Designing a nanobody against the bacterial addiction module toxin RelE

Target, RelE: MSLKLFRTKIFLKEYQKLSMNDQHYAKYVAYVTALLTNQPLPPEALDHPLKGNFQNYKEFHISGDLLVIYTIEENYLKLIRIGTHAQLFE

Starting nanobody (the binder), numbered sequentially along the chain: QVQLVESGGGLVQAGGSLRLSCVVSGSIFNVIYTGWYRQAPGKQRELVAAIYSDGRAVYVDSVKGRFTISKDNAKKTVYLQMNSLKPEDTADYFCNLRRSGGRGGNVWGQGTQVTVSS

Structure prediction before any mutation:
Amino acid sequence: MSLKLFRTKIFLKEYQKLSMNDQHYAKYVAYVTALLTNQPLPPEALDHPLKGNFQNYKEFHISGDLLVIYTIEENYLKLIRIGTHAQLFE
Amino acid sequence: QVQLVESGGGLVQAGGSLRLSCVVSGSIFNVIYTGWYRQAPGKQRELVAAIYSDGRAVYVDSVKGRFTISKDNAKKTVYLQMNSLKPEDTADYFCNLRRSGGRGGNVWGQGTQVTVSS
Repeated sequence: MSLKLFRTKIFLKEYQKLSMNDQHYAKYVAYVTALLTNQPLPPEALDHPLKGNFQNYKEFHISGDLLVIYTIEENYLKLIRIGTHAQLFE
Repeated sequence: QVQLVESGGGLVQAGGSLRLSCVVSGSIFNVIYTGWYRQAPGKQRELVAAIYSDGRAVYVDSVKGRFTISKDNAKKTVYLQMNSLKPEDTADYFCNLRRSGGRGGNVWGQGTQVTVSS
């Protein structure tokens, strides 16, 4: 029923650099858990697919700037990247 | 380069209405969504509503039935119609635009203040 978790090496490095406050950390835990258990994310996560070079990935938002890029394949939730939009795309 | 300019904020009595506008200067190509966030003093910025490029709207529970987000692609403008305003809606309202990929893919406006008096 639930997916297995995989985190990329890049995700792990980016995650170590973050300093989430408790409210952001609670959202991170809740959203990852929902994805692992095939539950929908709440509207404020603005979960959506990416396009172009990222067309096999989705992103959700922990905050207006902080986001997670992920994909689901072969019974895995794969966490690919985490950071602000500037850190990930600029 | 994309810029967002909000307008329409102000002082209004409880039960009243305001319409916020967010004018987008620059290309709206590859826009995923445009939305409104708000931030009350001492609180974190929270989503209010967003509208995707295909027209689908998303609302947080506290504003459903009272607020309506819409867009006019010809004018490059996103609107937030706020009805039945409550003092709890008092905040700075920020327009936000998300595009896929690349530089300038997450853009914020400067904000417009909404104050709802009892």

All structures and outcomes here are model predictions, not experimental measurements.

Round 1. The change is valine in place of the binder's Arg98, a CDR3 residue that forms a salt bridge with target Glu59 and both touches and hydrogen-bonds to target His85. Taken alone, this variant is predicted to bind less tightly than the starting design, which stays. Its position on the target is uncertain. A short, uncharged valine probably cannot replace arginine's polar links.

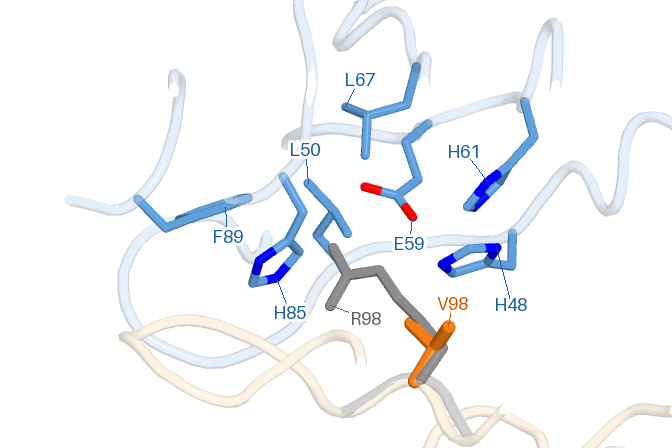
Valine in place of Arg98 near target Glu59 and His85, with the old side chain gray, the new one orange and target residues blue. In every panel, a dashed line is a polar contact in that particular model; the description keeps to bonds found in a majority of the models.

Round 2. CDR1 takes threonine in place of Tyr33, which lies against target Leu46 and His48 and hydrogen-bonds to target His61. With this change, the modelled complex seems much more loosely bound. No reliable binding geometry emerges, perhaps because threonine cannot cover the surface that a ring does.

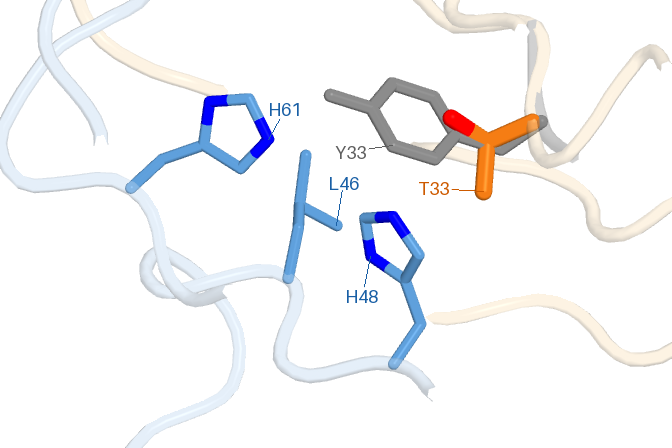
Threonine in place of Tyr33, laid onto the earlier pose, with target Leu46, His48 and His61.

Round 3. CDR2 takes tryptophan in place of Tyr52, which only grazes target Leu46, Asp47 and His48. Owing to this change, the complex is predicted to strengthen, and Trp52 is carried forward. It rests against Leu46 and His48, so the larger ring probably fills space that tyrosine leaves open. Elsewhere, binder Trp108 loses its hydrogen bond to target Asp65.

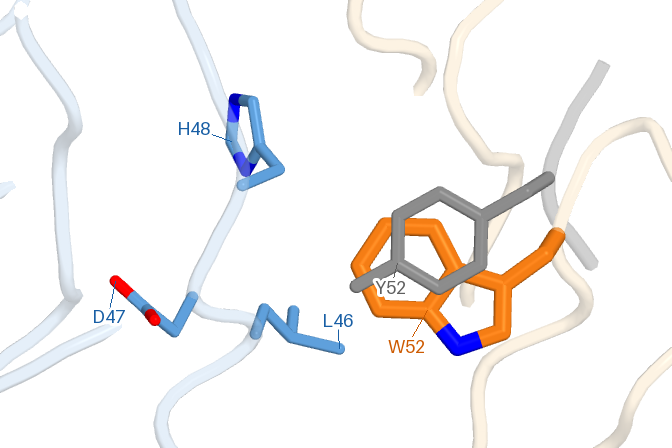
Tryptophan in place of Tyr52, with target Leu46, Asp47 and His48.

Round 4. The binder takes leucine in place of Ile32, arginine in place of Val58 and leucine in place of Arg98. Ile32 (CDR1) touches target His48, Val58 (CDR2) touches target Pro43 and Leu46, and Arg98 meets target Glu59 and His85. The variant's predicted affinity comes out far behind the best design so far. It cannot be placed reliably. Losing the salt bridge or putting a charge beside nonpolar residues could contribute, but the effects cannot be separated.

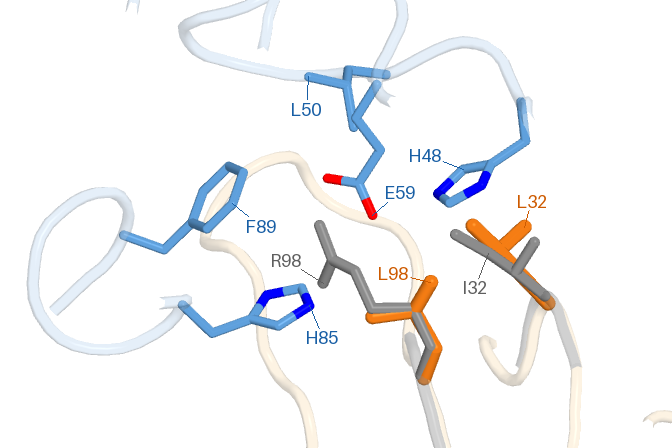
Leucines in place of Arg98 and Ile32, laid onto the earlier pose, with target His48, Glu59 and His85.

Round 5. Valine in place of Arg98 is now tried alongside Trp52, where the arginine pairs with target Glu59 and touches His85. Should this change be made, recognition of the target is expected to deteriorate sharply. The binding geometry is again uncertain, suggesting that Trp52 cannot compensate for the missing charge and reach.

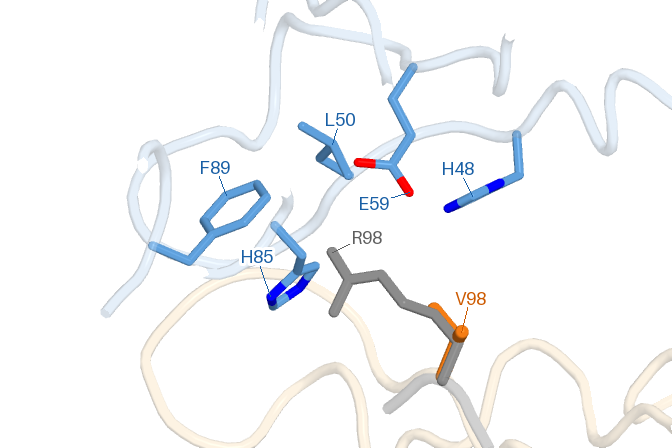
Valine in place of Arg98, with target His48, Glu59 and His85.

Round 6. CDR3 takes leucine in place of Asn106, which at this stage lies against target His85. Taken alone, the change is predicted to give much tighter binding than the best design so far, and it is kept. Leu106 also touches His85, while binder Trp108 regains its hydrogen bond to target Asp65 and settles against that residue. A nonpolar side chain probably suits the histidine ring and helps seat Trp108.

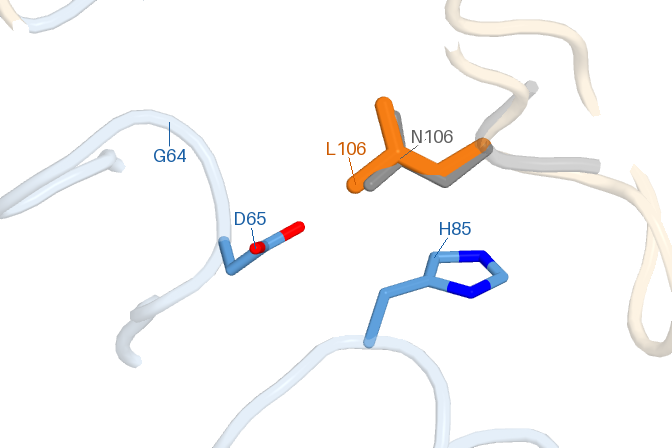
Leucine in place of Asn106, with target Gly64, Asp65 and His85.

Round 7. CDR2 takes glycine in place of Ala50, which touches target Leu46. With glycine, the modelled complex seems far more loosely bound. No dependable pose is found. Removing the methyl group may leave a gap beside Leu46 or make the binder's backbone too flexible.

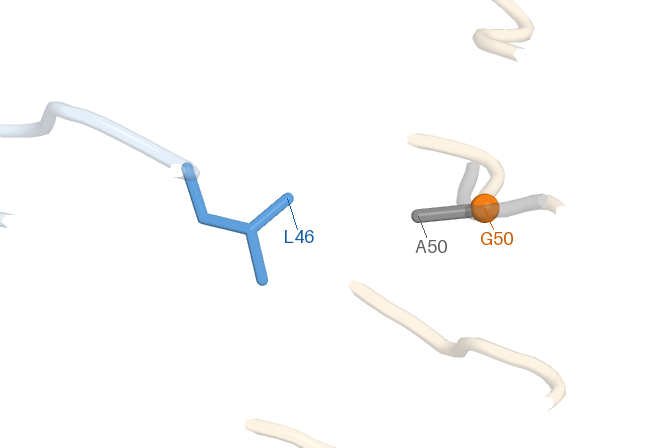
Glycine in place of Ala50, with target Leu46.

Round 8. The binder takes valine in place of Tyr33, the residue spanning target Leu46, His48 and His61. Owing to this change, the complex is predicted to weaken greatly. Val33 makes no lasting contact with the target, although binder Arg98 now touches and hydrogen-bonds to His61. Nonpolar character alone seems insufficient without the ring's reach.

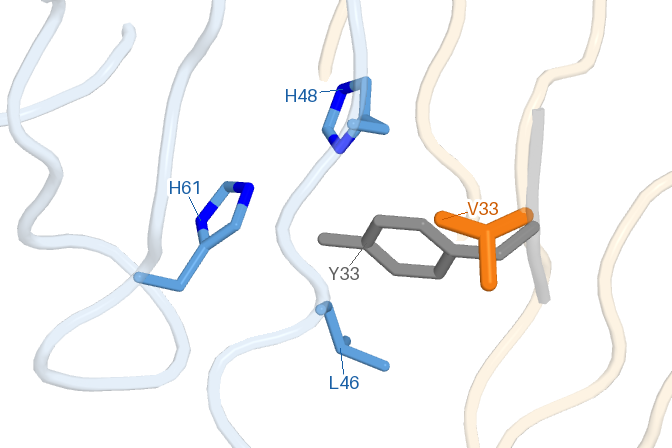
Valine in place of Tyr33, with target Leu46, His48 and His61.

Round 9. The binder takes alanine in place of Trp52, which rests on target Leu46 and His48. The computed affinity falls far behind that of the best design so far. Ala52 has no consistent hold on the target, presumably because a methyl group cannot span the gap.

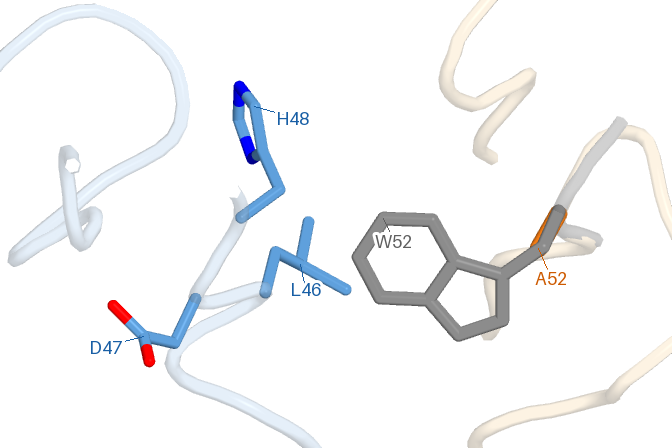
Alanine in place of Trp52, with target Leu46, Asp47 and His48.

Round 10. CDR3 takes threonine in place of Gly101, valine in place of Arg103 and valine in place of Gly105. On the target, Gly101 brushes Phe89, Arg103 brushes Phe89 and Glu90, and Gly105 brushes His85. Should these changes be made, recognition is expected to deteriorate markedly. Val103 lies against target Phe54 and Phe89, Thr101 has no stable contact, and Val105 still skims His85. The contacts do not explain the result, though these branched side chains may restrict the loop's shape.

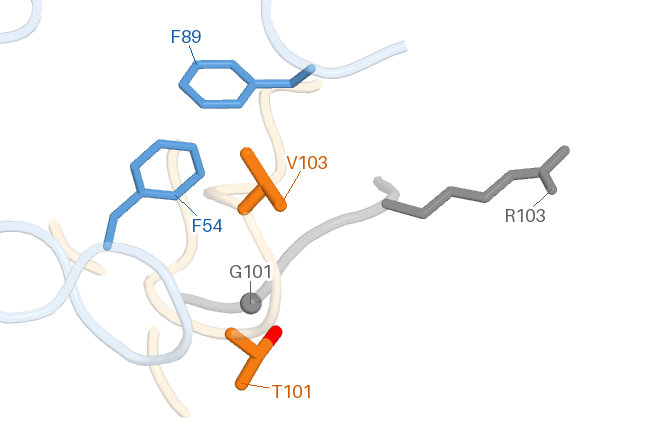
Valine in place of Arg103 and threonine in place of Gly101, with the old binder laid onto the new pose beside target Phe54 and Phe89.

Round 11. CDR3 takes aspartate in place of Ser100, which touches target Lys51. Taken alone, this variant is predicted to bind about as tightly as the best design so far, and it is not adopted. Asp100 touches Lys51 without forming a salt bridge, which may be why the opposite charge adds little.

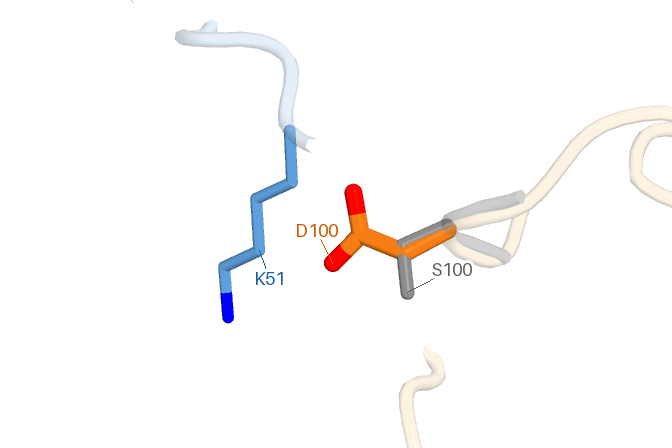
Aspartate in place of Ser100, with target Lys51.

Round 12. The binder takes serine in place of Ile32, methionine in place of Val58 and asparagine in place of Leu106. The old residues touch, respectively, target His48, target Pro43 and Leu46, and target His85. With these changes, the modelled complex seems much looser. Its arrangement is uncertain. Undoing round 6 probably contributes, but the other changes may matter too.

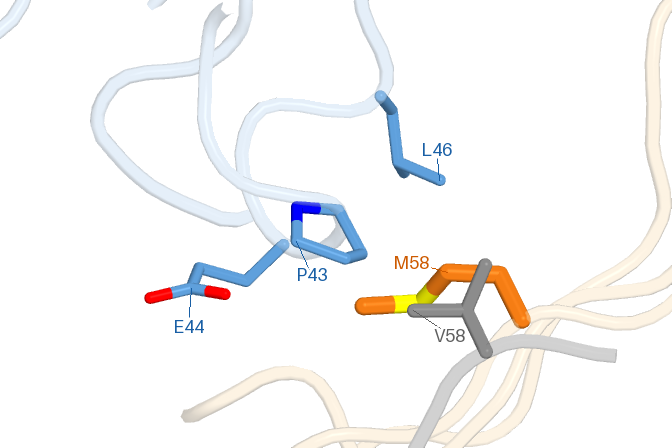
Methionine in place of Val58, with target Pro43, Glu44 and Leu46.

Round 13. The binder takes glutamate in place of Tyr33, which contacts target Leu46, His48 and His61. Owing to this change, the complex is predicted to weaken severely. The variant finds no convincing fit. Glutamate lacks a flat ring and would put a charge beside nonpolar Leu46, both likely drawbacks.

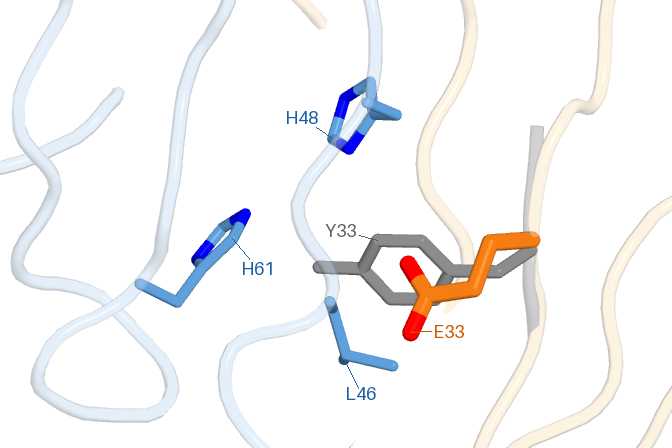
Glutamate in place of Tyr33, laid onto the earlier pose, with target Leu46, His48 and His61.

Round 14. The binder takes lysine in place of Leu106, which sits against target His85. The predicted affinity comes out far behind the best design so far. Lys106 still touches His85 and adds a hydrogen bond to the backbone of target Gly64, but binder Trp108 no longer rests against target Asp65. The new bond probably cannot repay the cost of confining a charge here and disturbing Trp108.

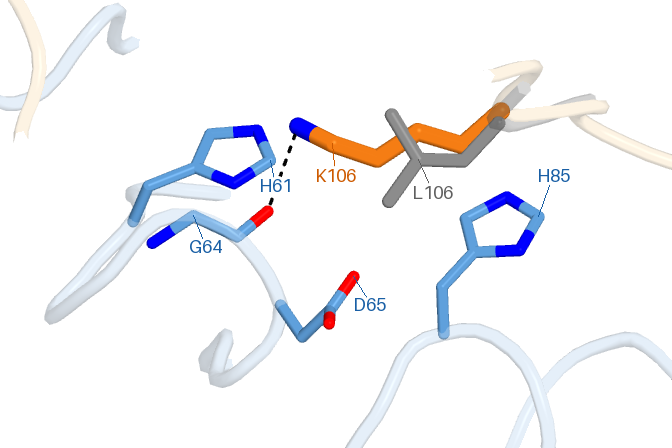
Lysine in place of Leu106, with target Gly64, Asp65 and His85.

Round 15. The binder takes leucine in place of Trp52, methionine in place of Gly104 and glycine in place of Leu106. Trp52 covers target Leu46 and His48, Gly104 (CDR3) grazes target Glu90, and Leu106 touches target His85. Should these changes be made, recognition is expected to deteriorate greatly. No trustworthy pose results. Shrinking both Trp52 and Leu106 is a plausible cause, though no single change can be blamed.

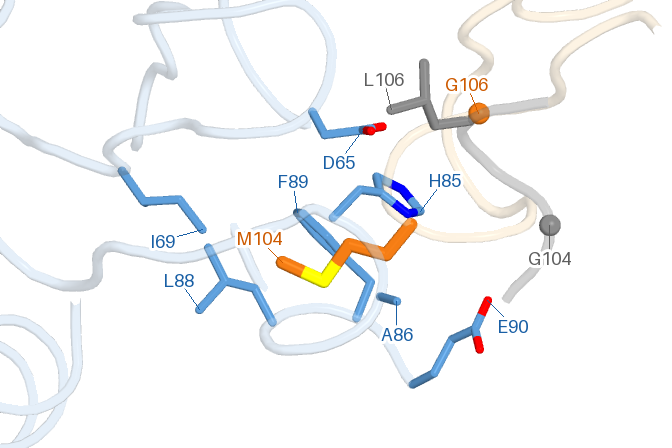
Methionine in place of Gly104 and glycine in place of Leu106, laid onto the earlier pose, with target Asp65, His85 and Glu90.

Round 16. The binder takes leucine in place of Ile32, which touches target His48. Taken alone, this variant is predicted to bind less tightly than the best design so far. Leu32 still meets His48, but binder Arg98 no longer lies against target His85. The different branching may shift the neighboring loops.

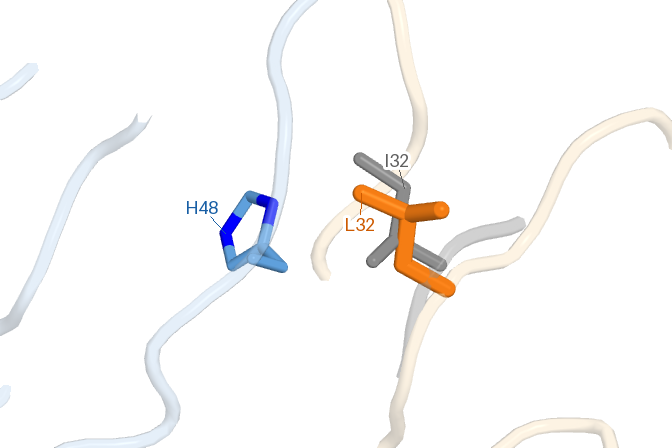
Leucine in place of Ile32, with target His48.

Round 17. The binder takes phenylalanine in place of Tyr33, asparagine in place of Ser100 and alanine in place of Gly101. Tyr33 touches target Leu46 and His48 and hydrogen-bonds to His61, Ser100 touches target Lys51, and Gly101 skims target Phe89. With these changes, the modelled complex seems more tightly bound, and all three are kept. Phe33 lies against Leu46, His48 and His61, Asn100 still meets Lys51, and Ala101 brushes target His85. The tyrosine's hydrogen bond appears dispensable when a ring remains, but no individual change can be credited.

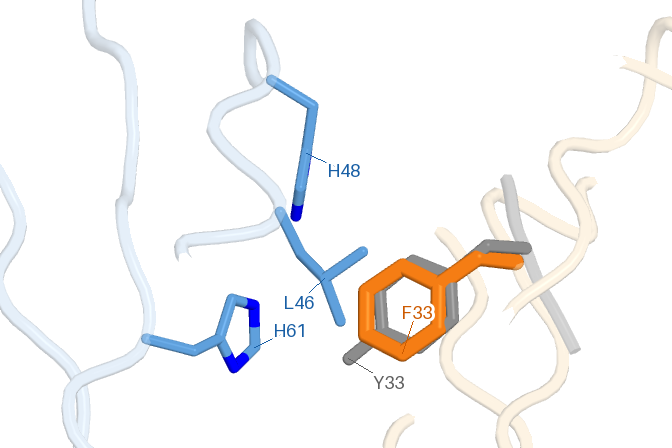
Phenylalanine in place of Tyr33, with target Leu46, His48 and His61.

Round 18. The binder takes leucine in place of Trp52, which covers target Leu46 and His48. Owing to this change, the complex is predicted to weaken greatly. Leu52 only grazes Leu46 and misses His48, suggesting that this site needs tryptophan's broad surface.

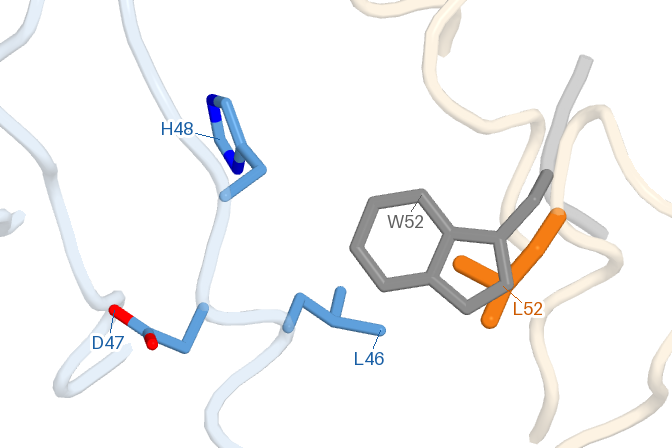
Leucine in place of Trp52, with target Leu46, Asp47 and His48.

Round 19. The binder takes serine in place of Leu106, which touches target His85. The computed affinity comes out behind the best design so far. Ser106 keeps that contact, but binder Trp108 stops resting against target Asp65, as it does with lysine at 106. Leucine's nonpolar bulk probably supports this neighboring contact.

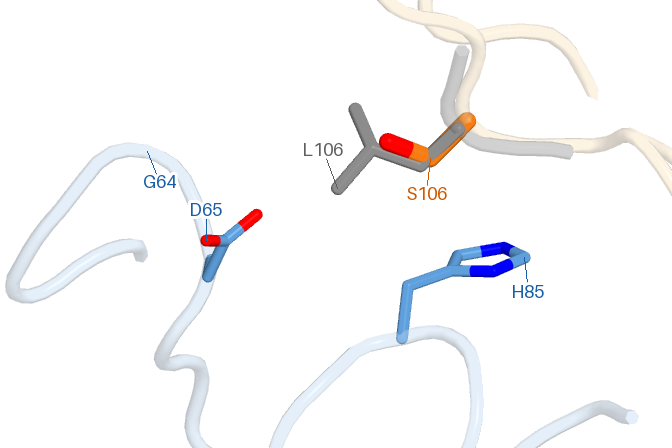
Serine in place of Leu106, with target Gly64, Asp65 and His85.

The best design overall comes from round 17 and carries Phe33, Trp52, Asn100, Ala101 and Leu106. Its interface is modelled with confidence, and it is predicted to bind far more tightly than the starting nanobody.

Final sequence: QVQLVESGGGLVQAGGSLRLSCVVSGSIFNVIFTGWYRQAPGKQRELVAAIWSDGRAVYVDSVKGRFTISKDNAKKTVYLQMNSLKPEDTADYFCNLRRNAGRGGLVWGQGTQVTVSS

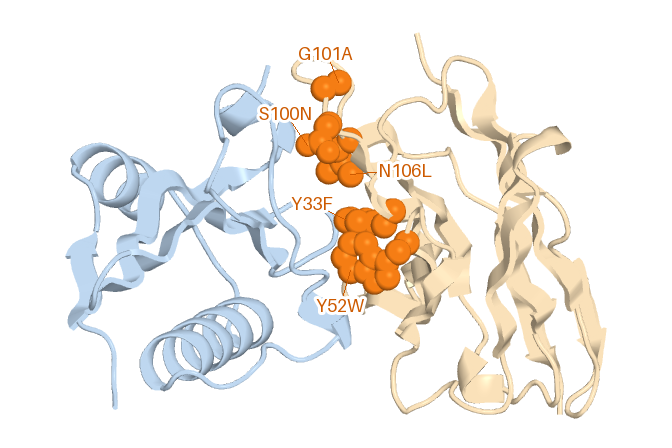
The final complex, with the target pale blue, the binder pale orange and side chains that differ from the start as orange spheres.

The predictions favor a binder that covers RelE's Leu46 and His48 with aromatic rings, namely phenylalanine or tyrosine at binder position 33 and tryptophan at 52, supported by Ile32 and Ala50. In CDR3, they favor Arg98 for its salt bridge to target Glu59, and nonpolar Leu106 against target His85. Binder position 100 tolerates different small polar residues. The framework also takes part, with Trp108 meeting target Gly64 and Asp65, Tyr37 meeting Gly64, Leu47 meeting Glu44 and Leu46, and Gln44 meeting Asn21 and Gln23, although these binder positions are never varied.

The predictions argue against smaller, nonaromatic side chains at binder positions 33 and 52, glycine at 50, leucine at 32, loss of the arginine at 98, and polar or charged residues at 106. They also disfavor introducing branched side chains at 101, 103 and 105 together.